The target was a bacterial Cupin 2 conserved barrel domain-containing protein.

Target sequence: MEDFKITRVYADQNGDSRFAEVSKPLRHAGDIGFLSEPEQVETISFRKVVPGYDYDFHTAPARQYIILLDGEIEIETSLGEKKQFKAGEILLMEDTTGKGHKTRNLLPQVRHSIFVTLKD

Starting antibody Fv, numbered sequentially along each chain: VH: QVQLVQSGAEVKKPGASVKVSCKASGYTLTYIIINWVRQAPGQGLEWMGWIELEEGETNYAQKVQGRVTMTADTSTSTAYMDLRSLRSDDTAVYYCARESFNEDWPGSLGMKVWGQGTTVTVSS VL: DIVMTQTPLSLSVTPGQPASISCKSSQSVRNEWRVTPMYWYLQKPGQPPQLLIYEVSNRASGVPDRFSGSGSGTDFTLKISRVEAEDVGIYYCMQNLDGLATFGQGTKVEIK

The two are predicted to dock like this:
């Protein structure tokens, strides 16, 4: 497969959050295999996420990748579409404006993730 | 839904201590932050500090640092605020408020649930 | 301590007209994760405060869409597009950078 696929959350022109698929083309890079184009990042953060019971809509504070290390989450868009994500999946959060999305832990346990903030 | 019920009004003399309780009803919850906010008669809101109930971590406003201790009993879902060496300017309504946690980011969704308030009067 | 300064301190509004409250912080309240922990509360007469807006612009559940928040850096604004009688009370901004909260002085909103 020549593409690396990532689920994206973004804000449309009406401020509603939506899911999309982003494909990162993988190009042949000799002996090291297939690589995507490099991306410029600003920070990397390692996060422990505790369970909470109050969920509400919020925007992403910045454009960022979220890499799930364990646990399972559900993301709900402002239009009510829901998708579930588990360990090893990567999300690109780009709804920095608008109504935002809601995130819910599906397991009653602490989970771990990596946040990679992209340059503006 | 979750409610916060506070202990009743207190009248104290200068130099005494007061301990106000704040009981969460409805659920026993982990990873809850309870804030304490006071309001003197005719004045605005003044934040005093918070306690995180699971591990007991606290953070206090500088103005009350050294005079306040916030504790919790997770078995009863109750937070406590103990204010010592009371002065007449500690006369106020004391509120507890539950902070909601953002699942995506290390940020607060704000104080969504408030107790009814506890009037503490400090007079000779 | 981060000082939050509200203007005006008192506001008298004809029903159905817009209102705007300014809140300025003594320093930036944006944290290293680009979250801005800036909130608006309303205290109606005889009641505990209630949350209106969290993280600058997000309306809390049950808050009417006539309330909106905006701002960045040190300058923040709460707008009420059409003031109603039930909006009477004292509005407070609050910041919570690094878990050390401070409130503004409050803005009393009343109907004239």
């Amino acid at each position: 497969m020549e593409d690396f696929k990532i689920t994206r959350v973004y804000a449309d022109q009406n401020g509603d959050s939506r899911f999309a698929e982003v494909s990162k083309p993988l190009r042949h890079a000799g002996d090291i295999g297939f690589l995507s184009e490099p991306e410029q990042v600003e920070t990397i953060s390692f996060r422990k996420v505790v369970p909470g019971y109050d969920y509400d809509f919020h925007t992403a504070p910045a454009r960022q990748y979220i890499i799930l290390l364990d646990g399972e989450i559900e993301i709900e868009t402002s239009l009510g579409e829901k998708k579930q994500f588990k360990a090893g999946e990567i999300l690109l959060m780009e709804d920095t404006t608008g109504k935002g999305h809601k995130t819910r832990n599906l397991l009653p346990q602490v989970r771990h993730s990596i946040f990679v903030t992209l340059k503006d | 839904q979750v409610q916060l019920v506070q202990s009743g009004a207190e009248v104290k003399k200068p130099g005494a201590s007061v301990k106000v309780s704040c009981k969460a009803s409805g659920y026993t919850l982990t990873y809850i932050i309870i804030n304490w906010v006071r309001q003197a008669p005719g004045q605005g809101l003044e934040w005093m500090g918070w306690i995180e109930l699971e591990e007991g971590e606290t953070n206090y406003a500088q103005k009350v640092q050294g005079r306040v201790t916030m504790t919790a009993d997770t078995s009863t879902s109750t937070a406590y605020m103990d204010l010592r060496s009371l002065r007449s300017d500690d006369t106020a309504v004391y509120y507890c408020a539950r902070e909601s946690f953002n699942e995506d980011w290390p940020g607060s969704l704000g104080m969504k649930v408030w107790g009814q308030g506890t009037t503490v009067t400090v007079s000779s | 301590d981060i000082v939050m300064t509200q203007t005006p301190l008192s506001l008298s509004v004809t029903p159905g007209q817009p209102a705007s409250i300014s809140c300025k912080s003594s320093q930036s309240v944006r944290n290293e994760w680009r979250v801005t922990p800036m909130y608006w509360y309303l205290q109606k007469p005889g009641q505990p405060p209630q949350l209106l807006i969290y993280e600058v612009s997000n309306r809390a559940s049950g808050v009417p869409d006539r309330f909106s928040g905006s701002g960045s850096g040190t300058d923040f604004t709460l707008k009420i597009s059409r003031v109603e009688a039930e909006d009477v009370g004292i509005y407070y901004c609050m910041q919570n950078l690094d878990g050390l909260a401070t409130f503004g002085q409050g803005t009393k909103v009343e109907i004239k």

All structures and binding effects here are model predictions, and experiments might show something different.

## Step 1

Heavy-chain S100T/light-chain R34T was predicted to diminish binding sharply, so the starting design stayed the baseline. S100 in CDR-H3 had hydrogen-bonded to target D54, while R34 in CDR-L1 had formed salt bridges with target E42 and D120. Threonine lacks the reach and charge for those bridges, a plausible cost, but the variant could not be placed reliably and neither change was tested alone.

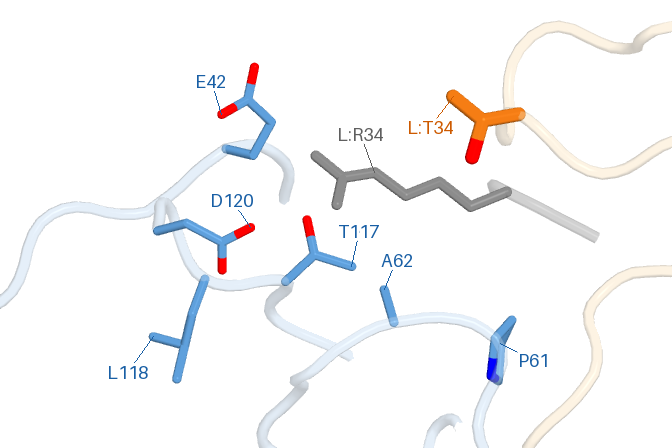
Light-chain R34T near target E42, A62 and D120, with the old side chain gray, the new one orange and target residues blue. The close-ups each come from a single predicted structure, whose polar contacts are dashed; the description keeps to bonds found in a majority of the models.

## Step 2

Heavy-chain W105Q/P106E, in CDR-H3, was expected to be a weaker binder and was dropped. W105 had rested against target P61, Q64 and F115, and P106 had only grazed target R47. No dependable pose emerged, though polar replacements may have suited this largely nonpolar patch poorly.

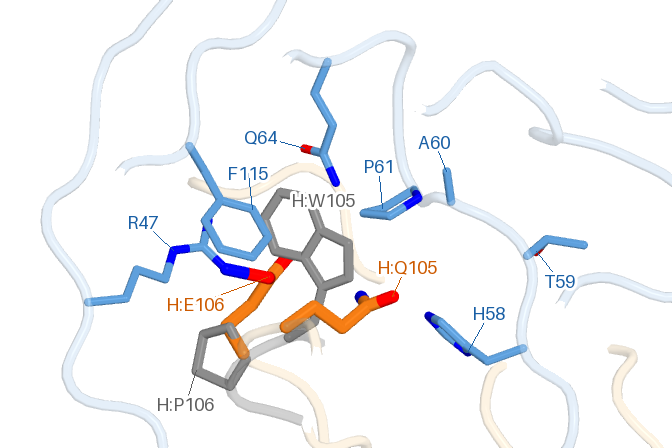
Heavy-chain W105Q/P106E near target R47, P61, Q64 and F115.

## Step 3

With heavy-chain Y31L/D104W, the modelled interface deteriorated badly. Y31 in CDR-H1 had covered target V50 and P51, and D104 in CDR-H3 had hydrogen-bonded to target H58, H101 and T103. A bulky indole could hardly reproduce that carboxylate's network, making D104W the likelier culprit, although the variant's position was too uncertain to tell.

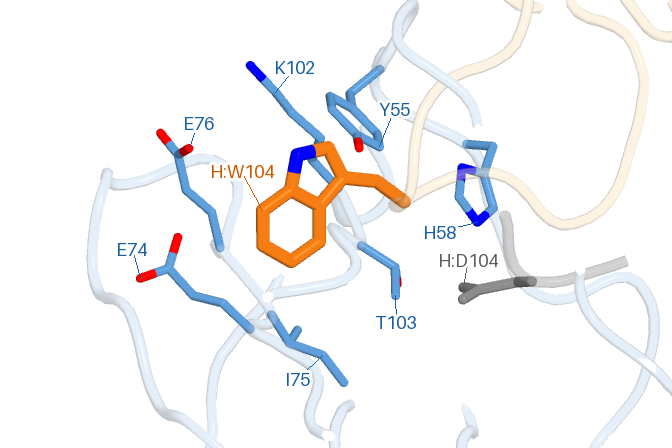
Heavy-chain D104W, overlaid on the earlier design's pose, near target Y55, H58 and T103.

## Step 4

Heavy-chain Y31H/K112R was predicted to be harmless but no better, and was not kept. H31 still touched target V50 but not P51, while heavy-chain I32 picked up target Y53. At the end of CDR-H3, R112 preserved the lysine's salt bridge to target D56, suggesting that either positive side chain could serve.

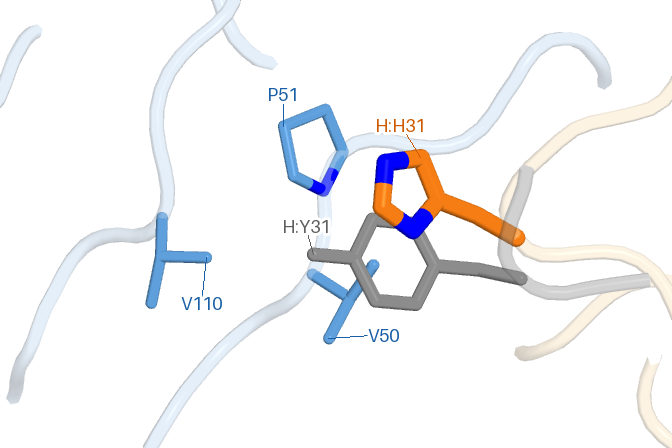
Heavy-chain Y31H beside target V50, P51 and V110.

## Step 5

Light-chain W33Y/D98E was less likely to bind, by the model, and was discarded. W33 in CDR-L1 had hydrogen-bonded to target S45, whereas D98 in CDR-L3 had no consistent partner on the target. Tyrosine may have put its hydrogen-bond donor in the wrong place, but without a trustworthy pose the cause stayed open.

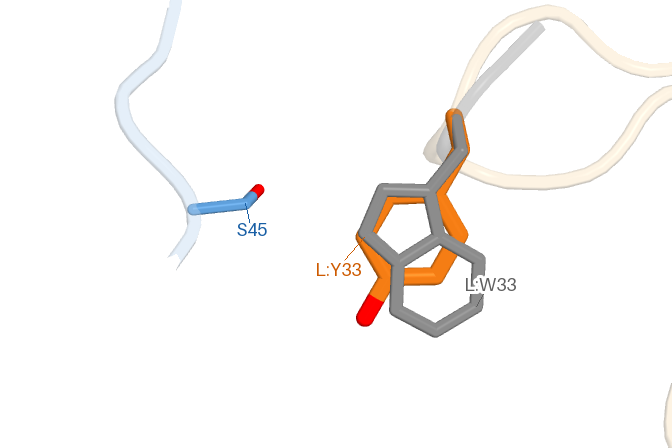
Light-chain W33Y, overlaid on the earlier design's pose, near target S45.

## Step 6

Heavy-chain E103R/light-chain P37Y was predicted to be very harmful. E103 in CDR-H3 had hydrogen-bonded to target G52, N105 and R111 and lain against Y55 and T103, while P37 in CDR-L1 had made no lasting contact. The model found no convincing placement. A longer, positive side chain may have disrupted the closely fitted polar site, though the new tyrosine could also have disturbed its own loop.

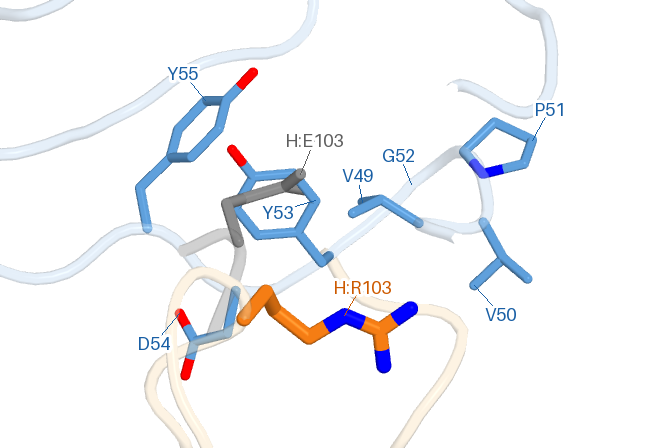
Heavy-chain E103R alongside the target stretch from V49 to Y55.

## Step 7

Heavy-chain R98M/S100R left predicted binding about the same, and the baseline stood. R98 in CDR-H3 had touched target Y53 and formed a salt bridge with D54. Methionine did neither, but R100 took over both roles in place of the serine's hydrogen bond. Apparently the positive charge facing target D54 could come from either position.

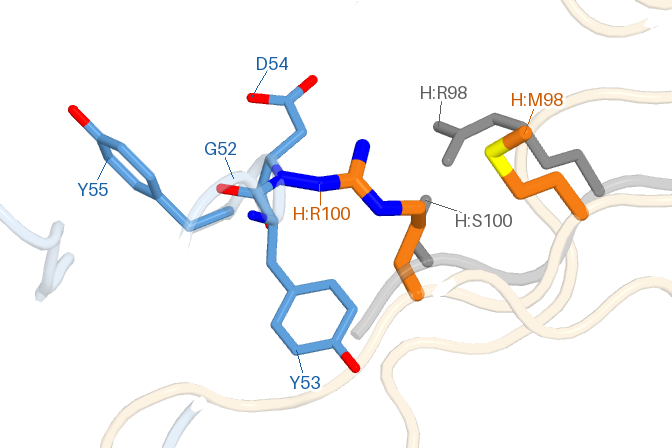
Heavy-chain R98M/S100R near target Y53, D54 and Y55.

## Step 8

Light-chain R30Q/Y54H was predicted to boost binding and became the baseline. Position 30 in CDR-L1 had no stable target contact before or after. At framework position 54, histidine kept the tyrosine's hydrogen bond to the backbone of target F57 but leaned against H58 instead of D56. Light-chain N58 also reached target H58. The smaller ring may have allowed a closer fit, though an indirect contribution from R30Q could not be excluded.

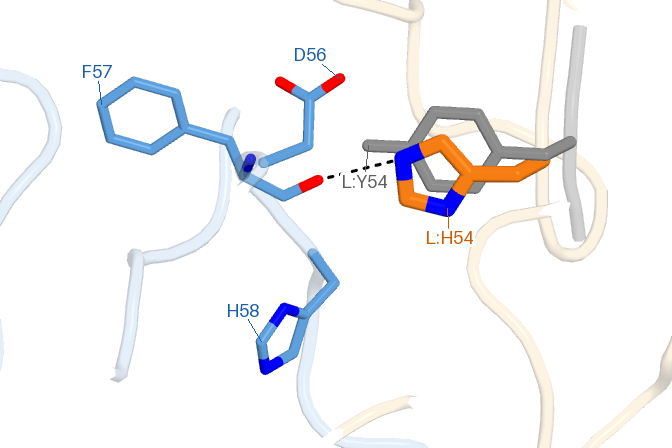
Light-chain Y54H beside target D56, F57 and H58.

## Step 9

The modelled interface deteriorated with heavy-chain L29Y/light-chain S61P, which was dropped. Position 29 in CDR-H1 traded its contact with target Y53 for G52. S61 in CDR-L2 had bonded to target D56 through its backbone, and proline, which has no amide hydrogen to donate, only brushed that region. The binder also shifted, gaining some contacts but losing others, including the bond from heavy-chain E103 to target G52.

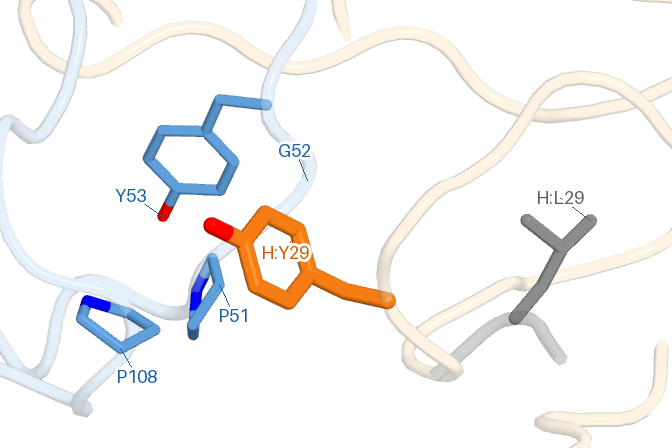
Heavy-chain L29Y near target P51, G52 and Y53.

## Step 10

Heavy-chain Y31G/light-chain V35Y was expected to be a weaker binder and was set aside. In the baseline, Y31 lay against target V50, P51 and V110, whereas glycine scarcely reached V50. V35 in CDR-L1 had met target P61, a contact the larger tyrosine failed to hold. The pose moved as well, and losing nonpolar contact on both chains may have contributed.

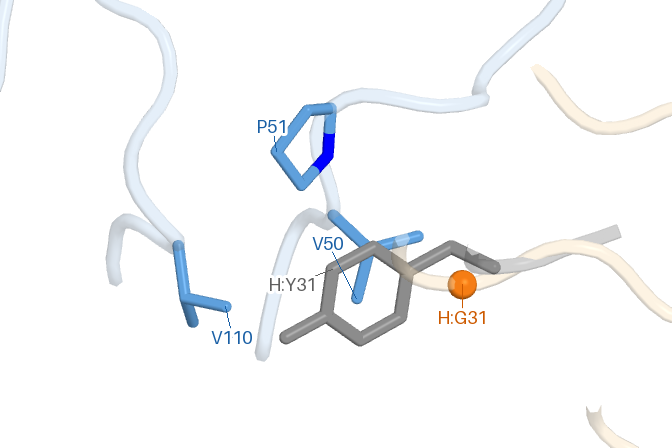
Heavy-chain Y31G near target V50, P51 and V110.

## Step 11

Heavy-chain S100T/light-chain V35P was far less likely to bind, by the model, and had no reliable pose. The original residues had supplied a hydrogen bond to target D54 and a contact with target P61, respectively. S100T had now appeared in two large setbacks, but each time with a change to a contacting CDR-L1 residue, so its own effect remained unclear.

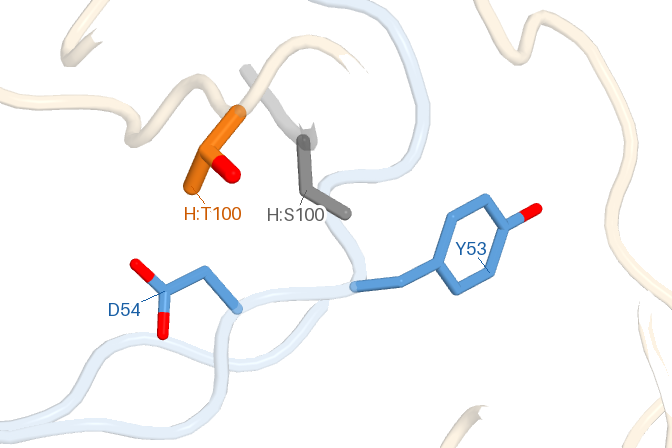
Heavy-chain S100T beside target Y53 and D54.

## Step 12

Heavy-chain S100I/light-chain A60S was predicted to be neutral and was not carried forward. Isoleucine replaced the hydrogen bond to target D54 with close contact against D54 and Y55. In CDR-L2, S60 bonded to target D56, which alanine had hardly reached. Gains and losses may have cancelled. Since isoleucine branches just as threonine does, branching alone could not explain the S100T results.

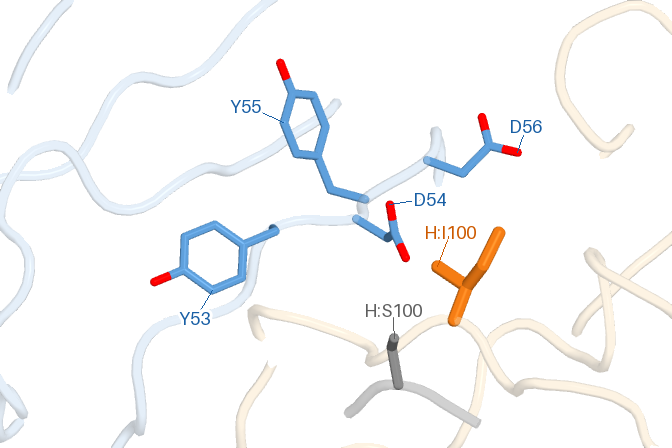
Heavy-chain S100I near target Y53, D54, Y55 and D56.

## Step 13

Heavy-chain Y27A/light-chain R34I was predicted to diminish binding, and the baseline stood. Alanine in CDR-H1 gave up the tyrosine's contact with target Y53. Isoleucine lost the arginine's salt bridges to target E42 and D120 and its contact with A62, and the binder shifted. Together with step 1, this suggested that the acidic patch favored a long, positive partner, although neither step isolated that effect.

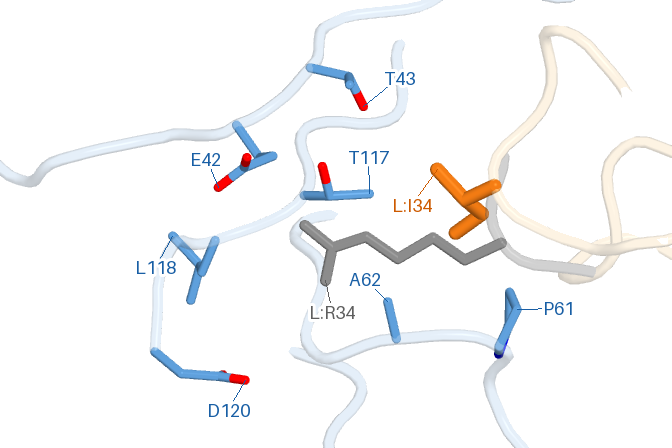
Light-chain R34I near target E42, A62 and D120.

## Step 14

The modelled interface was no better or worse with heavy-chain F101L/P106V, so these CDR-H3 changes were left out. Leucine weakened the phenylalanine's contact with target V50, and valine, like proline, only skimmed target R47. Nearby, heavy-chain W105 gained target I66 and lost T59. Both changed positions seemed to tolerate another nonpolar residue.

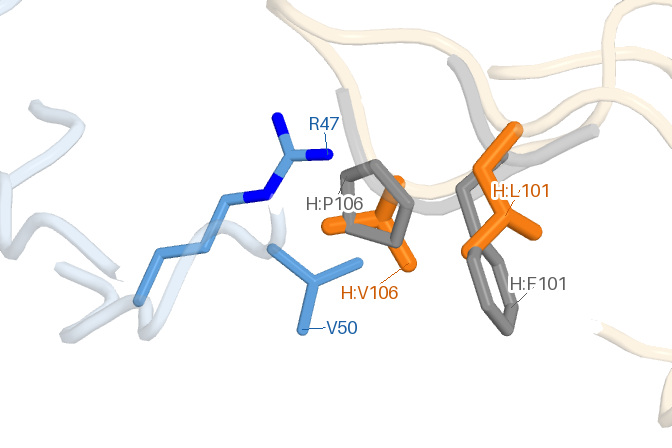
Heavy-chain F101L/P106V near target R47 and V50.

## Step 15

Heavy-chain S100G/light-chain S61K was expected to be a much weaker binder, and the model could not settle on a pose. Glycine removed the hydroxyl that had bonded to target D54 and may have loosened CDR-H3. Lysine could in principle have kept the backbone bond from S61 to target D56, so the old contacts did not fully explain the size of the drop.

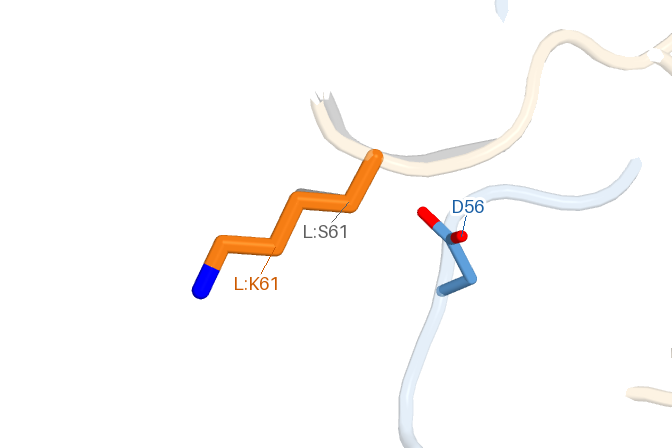
Light-chain S61K, overlaid on the earlier design's pose, near target D56.

## Step 16

Heavy-chain E103Q/W105L was predicted to be helpful and became the baseline. Glutamine retained hydrogen bonds to target G52, N105 and R111, so a negative charge appeared unnecessary there. Leucine gave up the tryptophan's contacts with target H58, T59, H101 and F115 and its hydrogen bond to Q64. It stayed against target A60, P61, Q64 and M93, reached I66, and bonded to R47 through its backbone.

Elsewhere, heavy-chain L109 met target D56 and light-chain N58 bonded to target T59. Compared with step 2, this hinted that nonpolar character mattered more than size at position 105, although the gain belonged to the pair.

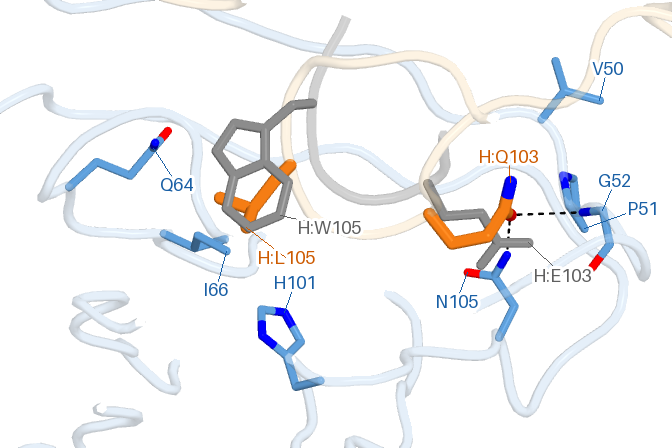
Heavy-chain E103Q/W105L near target G52, Q64, I66 and N105.

## Step 17

The modelled interface improved with heavy-chain Y31A/N102Y, and both changes were kept. Alanine still touched target V50, as tyrosine had. In CDR-H3, Y102 kept the asparagine's backbone bond to target R47 and its contact with H58. Heavy-chain L109 gained target D54, while light-chain S61 lost a hydrogen bond to target D56 but retained its backbone one. An aromatic ring may have suited the histidine better, but these similar contacts did not clearly explain the gain.

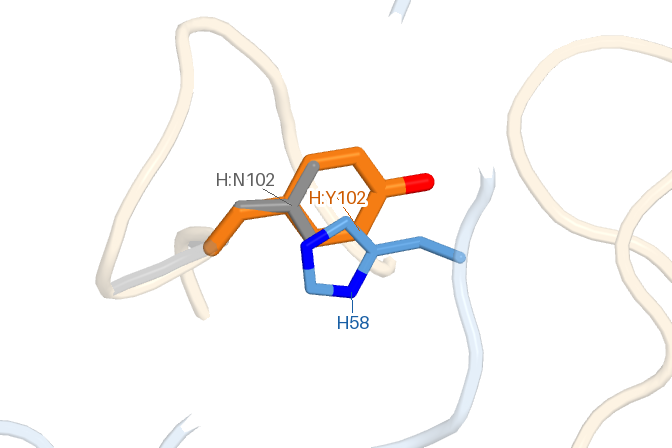
Heavy-chain N102Y beside target H58.

## The best design

The best design combined light-chain R30Q/Y54H with heavy-chain Y31A/N102Y/E103Q/W105L. It had a confidently modelled interface and was expected to be a much stronger binder than the start.

Final sequence: VH: QVQLVQSGAEVKKPGASVKVSCKASGYTLTAIIINWVRQAPGQGLEWMGWIELEEGETNYAQKVQGRVTMTADTSTSTAYMDLRSLRSDDTAVYYCARESFYQDLPGSLGMKVWGQGTTVTVSS VL: DIVMTQTPLSLSVTPGQPASISCKSSQSVQNEWRVTPMYWYLQKPGQPPQLLIHEVSNRASGVPDRFSGSGSGTDFTLKISRVEAEDVGIYYCMQNLDGLATFGQGTKVEIK

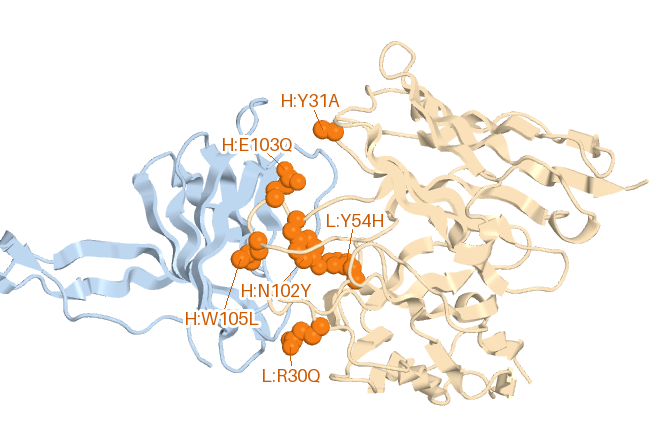
The whole final complex, with the target pale blue, the binder pale orange and side chains that differ from the start shown as orange spheres.

## What this target wants

Because changes came in pairs, these preferences were inferences. The predictions favored an interface centered on CDR-H3, with heavy-chain Y102 against target H58, a glutamine at 103 bonding to target G52 and N105, and an aspartate at 104 bonding to target H58, H101 and T103. Heavy-chain position 105 suited a nonpolar residue, with leucine fitting among target P61, I66 and M93.

Around that core, the model favored positive partners for the target's acids: heavy-chain R98 (or arginine at 100) for D54, lysine or arginine at heavy-chain 112 for D56, and light-chain R34 for E42 and D120. Light-chain H54, N58 and S61 lined the target's D56 to T59 stretch. Heavy-chain Y27 against target Y53 and light-chain V35 against target P61 added nonpolar contact, while alanine sufficed at heavy-chain 31.

The predictions argued against arginine at heavy-chain 103, tryptophan at 104, polar replacements at 105 and 106 together, and threonine or glycine at 100. On the light chain, they favored leaving W33, R34, V35 and S61 alone.